Designing a minibinder against orotate phosphoribosyltransferase

Target, orotate phosphoribosyltransferase: MNAKSIFEKAGALLKGHFLLTSGLHSPVYWEKFKVLQSPPHTEQLCRLIADHFREQKIDVVAAPTTGGIILAFETARQLGVRGIFAEKTGEKERAFKRSFNIEPGERVLIVDDIMTTGGSLRQTIAAVKKLGGNIVGVGILIDRSIQEMDFGVPFFSCLRAEMVTYPPDDCPLCKAKIPLVKPGGG

Starting binder, 64 residues: GPDDLAGMTADEAEAYAALAAAFQRFAESSPEDSRRIYERMVELARRLQSLQGDDDDYDDDEDQ

Backbone model:
């Protein structure tokens, strides 16, 4: 079963006319917790990540908060290693807290759920390097980026689904009179 | 540590501490306990998303 069908079976891809928190409009909305609430779907997706890096020796799996936490735990469980997460500690900075640590020379796989700009991943990479960790790669569920990303390490995504957004004053969905919906009800 | 409160609410800090504790217990868990830890982590992650707001269209650092 490929990643797209896993997301579809979970009901994670919503189609319509969505008002995003940025104020932009989008024809799609990815409800990641539809996948993450399902251990079987999450297990299958993390297996794709783990299999991609199977030739690497990995000592620890790390993720940025918050969407990556569950993926770090499940991927680490499959690899038989520990999982840790990097919290925001300031503007554009993350660190490992909560007694989490990386010993110098440890080989780190970084995981996350959805990437748009890559900012949280870059901050996590910096946090790992600060502790002397060696990053073997980055594995994510969905690559939503509109431009190619280069983290300087091997990169894998289960699915690439480029971000599509419209400004509210130039939105073809508004012109088509499709009702605008704020996802999540809030 | 004393820097656990940097830029977050007490409820968020408690949820992260609970998640970290779950990670620390993983290596000693039975298969039954691993399932329960997973379900707990999903509950905590949903709570954190509710406390922080859902923003699936951008990371906080999109304008680099």
């Amino acid at each position: 079963m490929n990643a797209k069908s896993i997301f579809e079976k979970a009901g994670a891809l919503l189609k319509g006319h969505f008002l995003l928190t940025s104020g932009l409009h989008s024809p799609v909305y990815w409800e990641k917790f539809k996948v993450l609430q399902s251990p079987p779907h999450t297990e299958q997706l993390c297996r794709l990540i783990a299999d991609h890096f199977r030739e690497q020796k990995i000592d620890v799996v790390a993720a940025p908060t918050t969407g990556g936490i569950i993926l770090a735990f499940e991927t680490a469980r499959q690899l038989g290693v520990r999982g840790i997460f990097a919290e925001k500690t300031g503007e554009k900075e993350r660190a490992f807290k909560r007694s989490f640590n990386i010993e110098p020379g440890e080989r780190v796989l970084i995981v996350d759920d959805i990437m748009t700009t890559g900012g949280s991943l870059r901050q996590t990479i910096a946090a790992v390097k600060k502790l002397g960790g060696n990053i073997v790669g980055v594995g994510i569920l969905i690559d939503r980026s509109i431009q190619e990303m280069d983290f300087g390490v091997p990169f894998f995504s289960c699915l690439r689904a480029e971000m599509v957004t419209y400004p509210p004053d130039d939105c073809p969905l508004c012109k088509a009179k499709i009702p605008l919906v704020k996802p999540g009800g809030g | 540590g004393p820097d656990d409160l940097a830029g977050m609410t007490a409820d968020e800090a408690e949820a992260y501490a609970a998640l970290a504790a779950a990670f620390q217990r993983f290596a000693e868990s039975s298969p039954e306990d691993s399932r329960r830890i997973y379900e707990r982590m999903v509950e905590l992650a949903r709570r954190l998303q509710s406390l922080q707001g859902d923003d699936d269209d951008y990371d906080d650092d999109e304008d680099q």

The site on the target centres on a hydrophobic surface formed by helical residues F33, I69, I70 and F73, with F85 on a strand and F100 in a loop. Polar target residues around it include Q37, T42, T66, R77 and R98. The binder has two helices and an acidic tail. Its first helix lies across target I69, F73, F85 and F100, and its second across target F33, T66, I70 and F73.

All structures and outcomes here are computed rather than measured, with effects on binding inferred from models of the complex. Each design is made from, and compared with, the working design, meaning the best so far, which at first is the starting binder.

1. What does Q49H, in the binder's second helix, do?

Prediction: The design ranks about the same, and Q49 stays. Histidine rests against target F33 just as glutamine does, which suggests that either can supply this contact. The binder also shifts, so that its D59 gains a hydrogen bond to the backbone of target T117 while its D55 loses one to target T21.

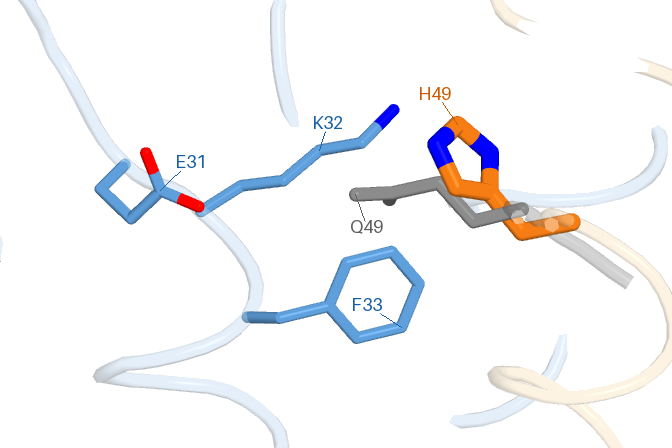
Q49H near target E31, K32 and F33, with the old side chain gray, the new one orange and target residues blue. In every panel, a dashed line is a polar contact in that particular model; a bond that most other predictions lack is treated as absent in the text.

2. How does the binder fare with D61S in its tail?

Prediction: The ranking is essentially unchanged, and the substitution is not kept. Binder D61 only grazes target T117, so there appears to be little to lose. The variant cannot be placed reliably on the target, which leaves the contacts of the serine unknown.

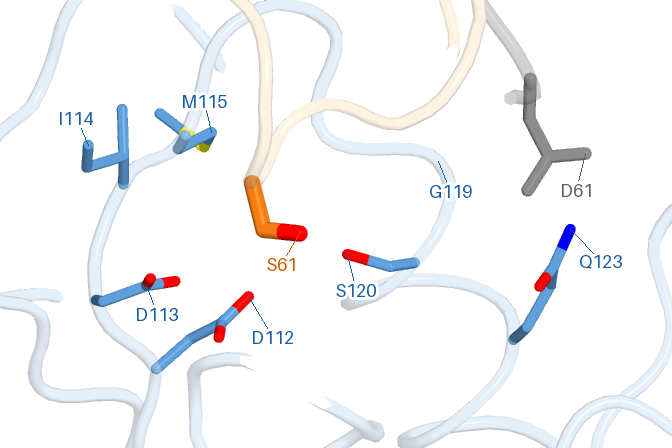
D61S laid onto the earlier design's pose, near target D113, I114, M115 and S120.

3. What follows from A27L, a larger hydrophobic side chain in the first helix?

Prediction: The modelled interaction gets stronger, and A27L enters the working design. Alanine has no consistent partner, whereas leucine reaches target R77. The long hydrocarbon stretch of an arginine can support a nonpolar neighbour, which may explain the gain. The pose shifts too, taking binder L19 away from target F85 and binder F23 away from target I69 and I84, so the effect may not be purely local.

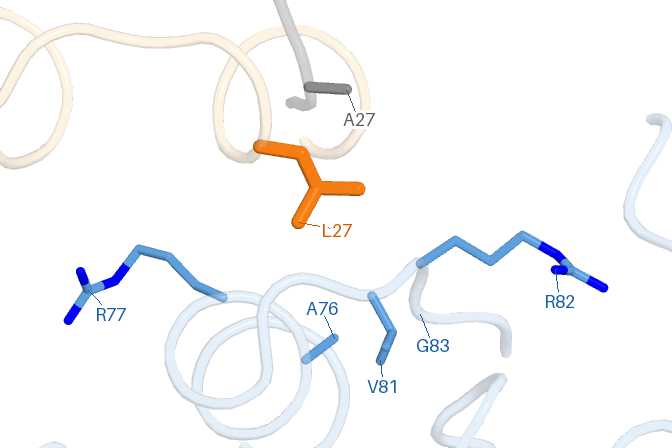
A27L with target A76, R77, V81, R82 and G83.

4. What happens with A20S+F26Y+D59E, which adds hydroxyls to the first helix and lengthens an acidic side chain in the tail?

Prediction: This design ranks far lower, and none of it is carried forward. In the working design, A20 sits against target F100, F26 lies along target R77, and D59 has no lasting contact. No dependable pose emerges for the variant, so its contacts cannot explain the drop. A hydroxyl may be costly to bury at either helix position, but the three substitutions are not tested separately.

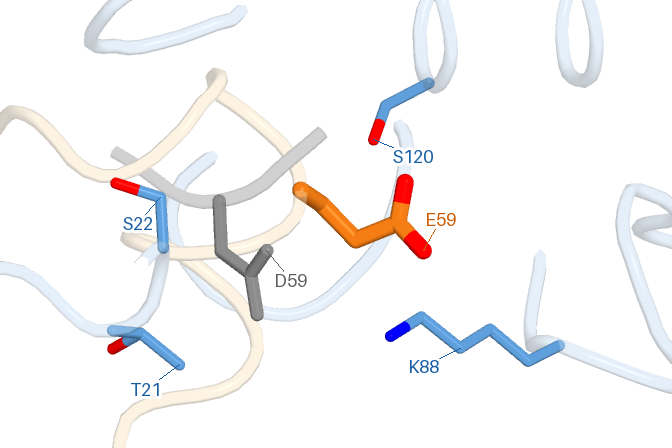
D59E laid onto the earlier design's pose, near target T21, S22, K88 and S120.

5. How does A13D, a negative charge in the first helix, affect the design?

Prediction: It ranks higher and becomes the working design. Alanine only brushes target R98, while aspartate forms a salt bridge with it. With no other contact changing, the likely cause is the pairing of the new carboxylate with the positively charged arginine.

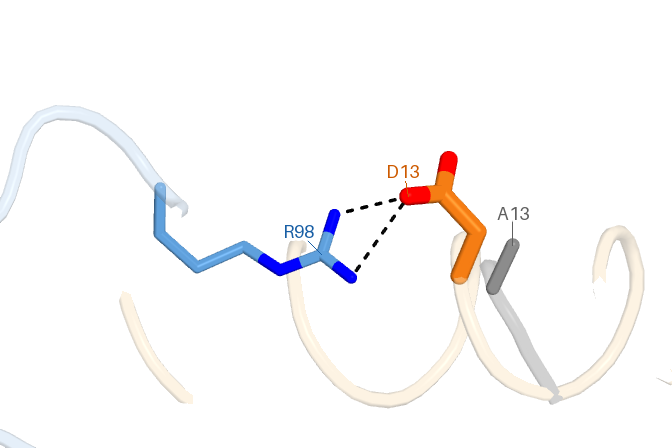
A13D with target R98.

6. What comes of F23M, trading an aromatic ring in the first helix for a flexible chain?

Prediction: The modelled interaction holds level, and the working design keeps F23. Phenylalanine contacts target F73, R82 and G83, and methionine keeps F73 and G83 while exchanging R82 for F85. As the pose moves, binder F26 gains target F73, binder Y16 loses target R98, and binder V42 loses target L36. An aromatic ring does not seem essential at position 23.

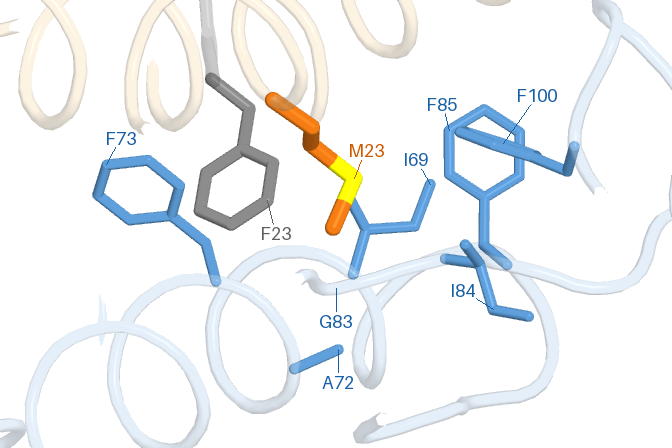
F23M among target I69, F73, G83, F85 and F100.

7. What is the effect of A17D+F23Q+A45V, spread over both helices?

Prediction: The result is a stronger modelled interaction, and all three substitutions join the working design. Binder A17 hardly reaches target R98, but D17 forms a salbridge with it, alongside that of binder D13. Q23 retains the phenylalanine's contacts with target F73, R82 and G83. In the second helix, V45 meets target F33 and I70 as alanine does, with more nonpolar bulk. Elsewhere, binder L19, F26 and L27 gain target F85, F73 and G80 respectively, while binder V42 loses target L36. The added charge pair is a plausible contributor, but no substitution can be credited alone.

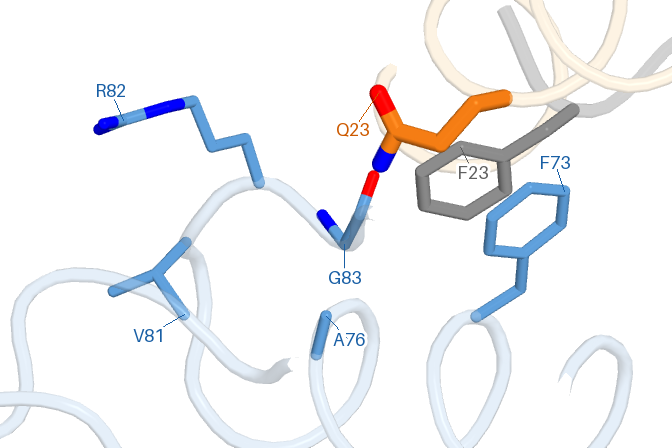
F23Q with target F73, A76, V81, R82 and G83.

8. Does L19V, a shorter hydrophobic side chain in the first helix, change the ranking?

Prediction: The design ranks lower, so L19 stays. Leucine spans target I69 and F85, whereas valine touches I69 and F73. Its neighbours rearrange, with binder A20 picking up target F85, but binder Y16 losing target I69 and binder Q23 losing target R82, among other changes. Leucine probably fills this hydrophobic space better, and valine, which branches close to the backbone, is also generally less suited to a helix.

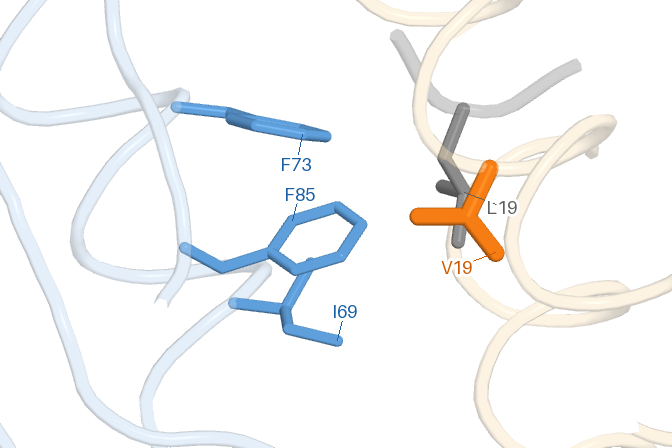
L19V with target I69, F73 and F85.

9. What does M41Q, an amide in place of a thioether in the second helix, bring?

Prediction: The modelled interaction gets weaker, and M41 is retained. Both side chains lie against target F73. Binder Q23 gains a hydrogen bond to the backbone of target I69 and trades target R82 for F85, while binder L27 loses target G80 and V81. A reasonable inference is that the aromatic surface suits methionine better than an amide, which must give up water to sit there.

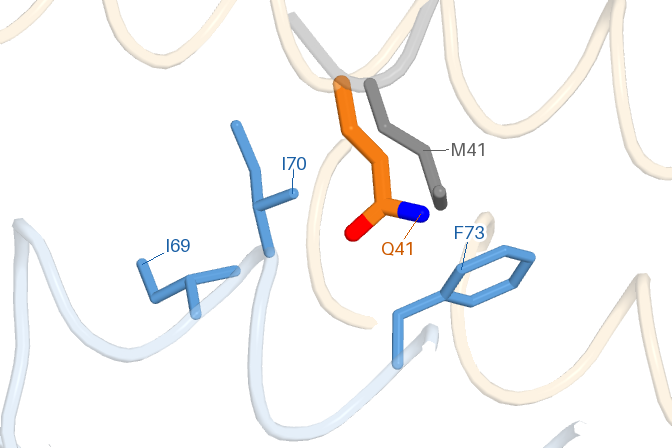
M41Q with target I69, I70 and F73.

10. How does D4V, in the loop at the binder's N-terminus, compare with the working design?

Prediction: The two rank about equally, and D4 remains. Neither aspartate nor valine makes a sustained contact with the target, so the change in chemistry appears to fall outside the interface.

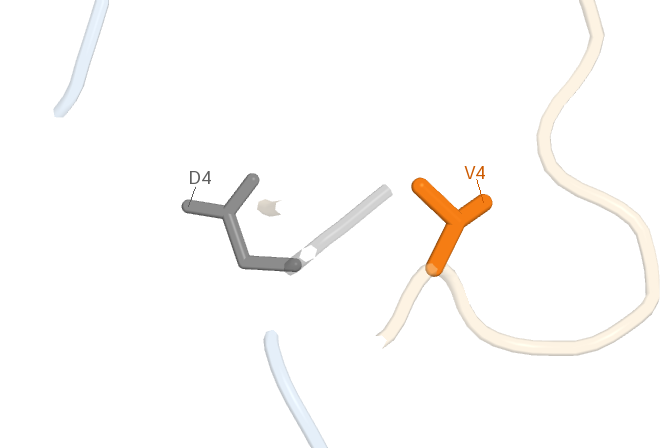
D4V with the old binder laid onto the new pose and no target residue close enough to be drawn.

11. What results from A20I, which adds bulk in the middle of the first helix?

Prediction: There is no appreciable change in rank, and A20 stays. Isoleucine keeps the alanine's contacts with target R98 and F100 and adds F85. Binder L27 and Y38 also gain contacts, but binder Y16 loses target I69, L19 loses target F85, and Q23 loses target R82. The larger residue seems to fit by redistributing the packing, with no net benefit.

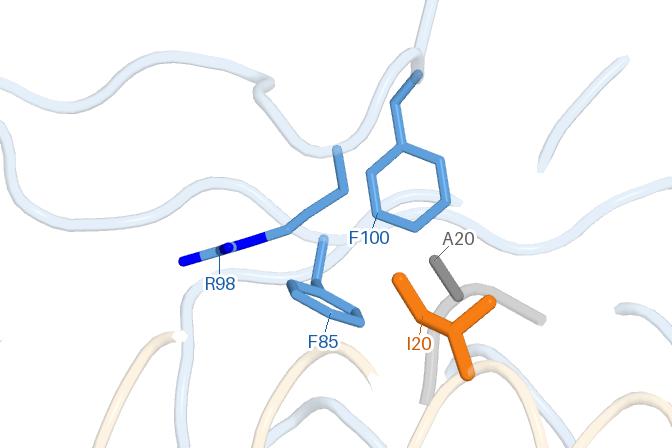
A20I with target F85, R98 and F100.

12. What happens when D60P puts a proline into the tail?

Prediction: The modelled interaction is about as strong as before, and the proline is not adopted. Binder D60 hydrogen-bonds to target S120, while proline only skims target K88, R94 and S120. The backbone of binder D56 gains a hydrogen bond to target Y29. This may compensate, or the original bond may simply matter little.

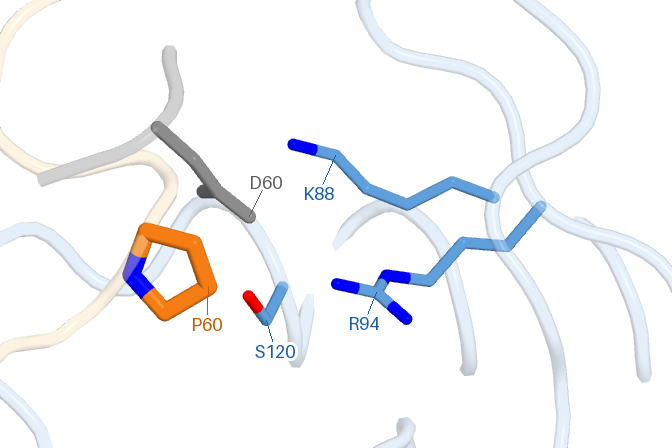
D60P with target K88, R94 and S120.

13. How do L19V+Q49H+D60P behave together?

Prediction: The combination ranks lower and is set aside. Binder V19 keeps target F85 but loses I69, H49 touches target T66 as well as F33, and P60 gives up the bond to target S120 for a glancing contact with K88. Among other shifts, binder Q23 again loses target R82, and binder L27 moves from target G80 and V81 to R77. L19V is the likeliest cause, since it lowers the rank by itself and the other two are neutral when tried singly. In neither design does valine span both target I69 and F85.

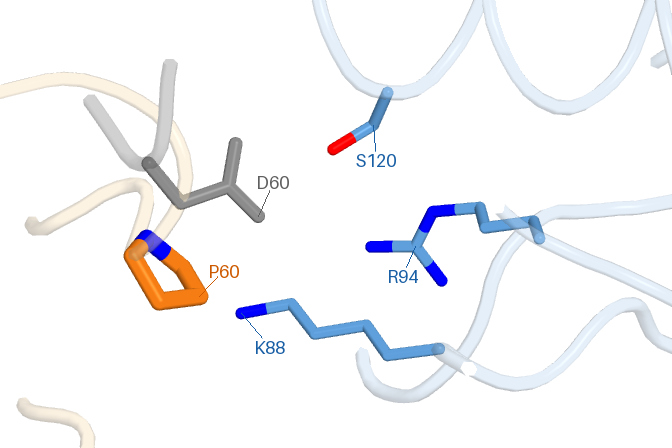
D60P in the combined design, with target K88, R94 and S120.

14. What is the outcome of Q52S+Y58K+D59S, at the end of the second helix and in the tail?

Prediction: The rank stays about where it is, so the working design stands. Binder Q52 hydrogen-bonds to target T66, Y58 leans on target I114, and D59 hydrogen-bonds to target T116. In the variant, S52 has no regular partner, K58 just reaches target K32, and S59 grazes target I114 and S120. Binder V45 gains target T66, and binder D56 settles against target Y29, near the like charge of target E31. The contacts do not clearly explain why these losses cost so little.

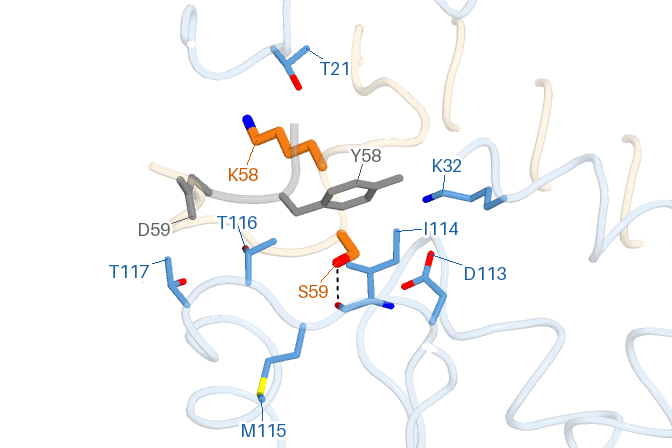
Y58K+D59S near target T21, K32, I114, T116 and T117.

15. What does removing a tail charge with E62S do?

Prediction: The design ranks neither clearly higher nor lower, and E62 is kept. Glutamate has only a marginal contact with target K92, and serine has no persistent one. With no established salt bridge to break, the charge seems dispensable.

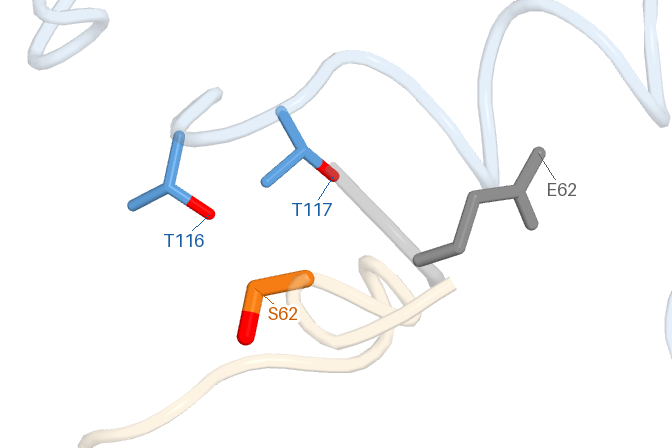
E62S with the old binder laid onto the new pose, near target T116 and T117.

16. How does R46Y+Q49V+D63L, in the second helix and the tail, fare?

Prediction: The modelled interaction is much the same, and the substitutions are not taken up. Binder Y46 reproduces the arginine's packing against target F33 and its hydrogen bond to target Q37, and V49 still meets F33. L63 loses the aspartate's salt bridge to target R122, and binder V42 slips off target F33. The helix replacements appear to do similar jobs to the originals, and the tail's salt bridge may add little, although opposing effects could be cancelling.

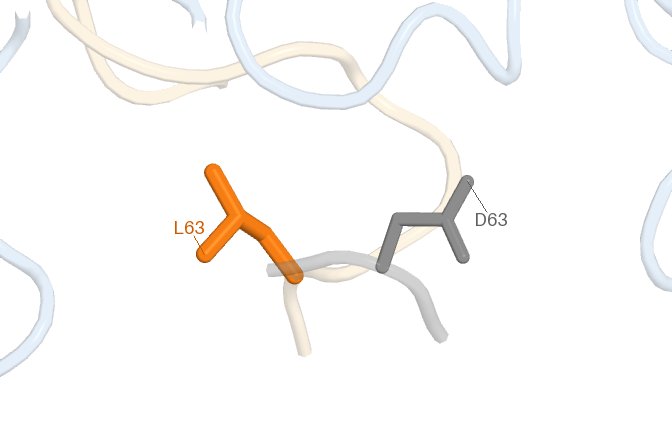
D63L with the old binder laid onto the new pose and no target residue close enough to be drawn.

The best design overall is design 7, which carries A13D+A17D+F23Q+A27L+A45V relative to the start. It ranks far higher than the starting binder, and its interface is predicted with confidence.

Final sequence: GPDDLAGMTADEDEAYDALAAAQQRFLESSPEDSRRIYERMVELVRRLQSLQGDDDDYDDDEDQ

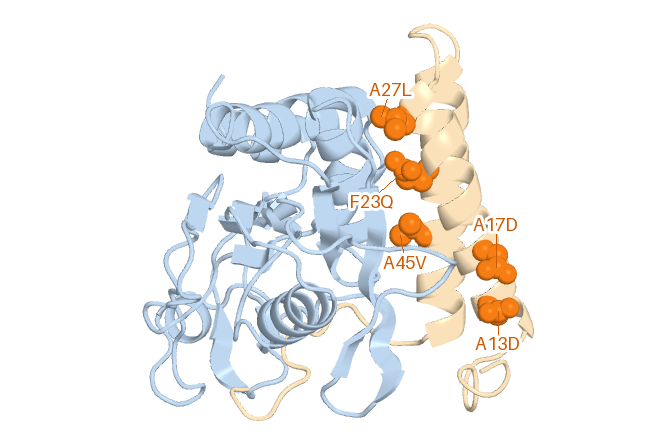
The whole final complex, with the target pale blue, the binder pale orange and the side chains that differ from the start as orange spheres.

The predictions favor a binder that covers this target's hydrophobic surface with both helices and offers negative charge to target R98. Aspartate at binder position 13 helps by itself, and aspartate at 17 joins the same arginine as part of a favorable combination. Leucine is preferred to alanine at position 27, where it reaches the region of target R77, G80 and V81.

In the core, the models favor long nonpolar side chains, with binder L19 spanning target I69 and F85 and binder M41 against target F73. Binder Y16 and Y38 pack broadly, and Y38 also hydrogen-bonds to target T42 and the backbone of L36, though neither tyrosine is tested by substitution. Binder V42 and V45 cover target F33 and I70. There is more freedom at binder position 23, which accommodates phenylalanine, methionine or, in combination, glutamine, and at 46 and 49, where replacements preserve the contacts. Position 20 accepts alanine or isoleucine.

The predictions argue against shortening L19 to valine, replacing M41 with polar glutamine, and the combination A20S+F26Y+D59E. They give little reason to work on the binder's ends, where none of the substitutions tried raises the rank and even hydrogen bonds or a salt bridge can be lost with little modelled effect.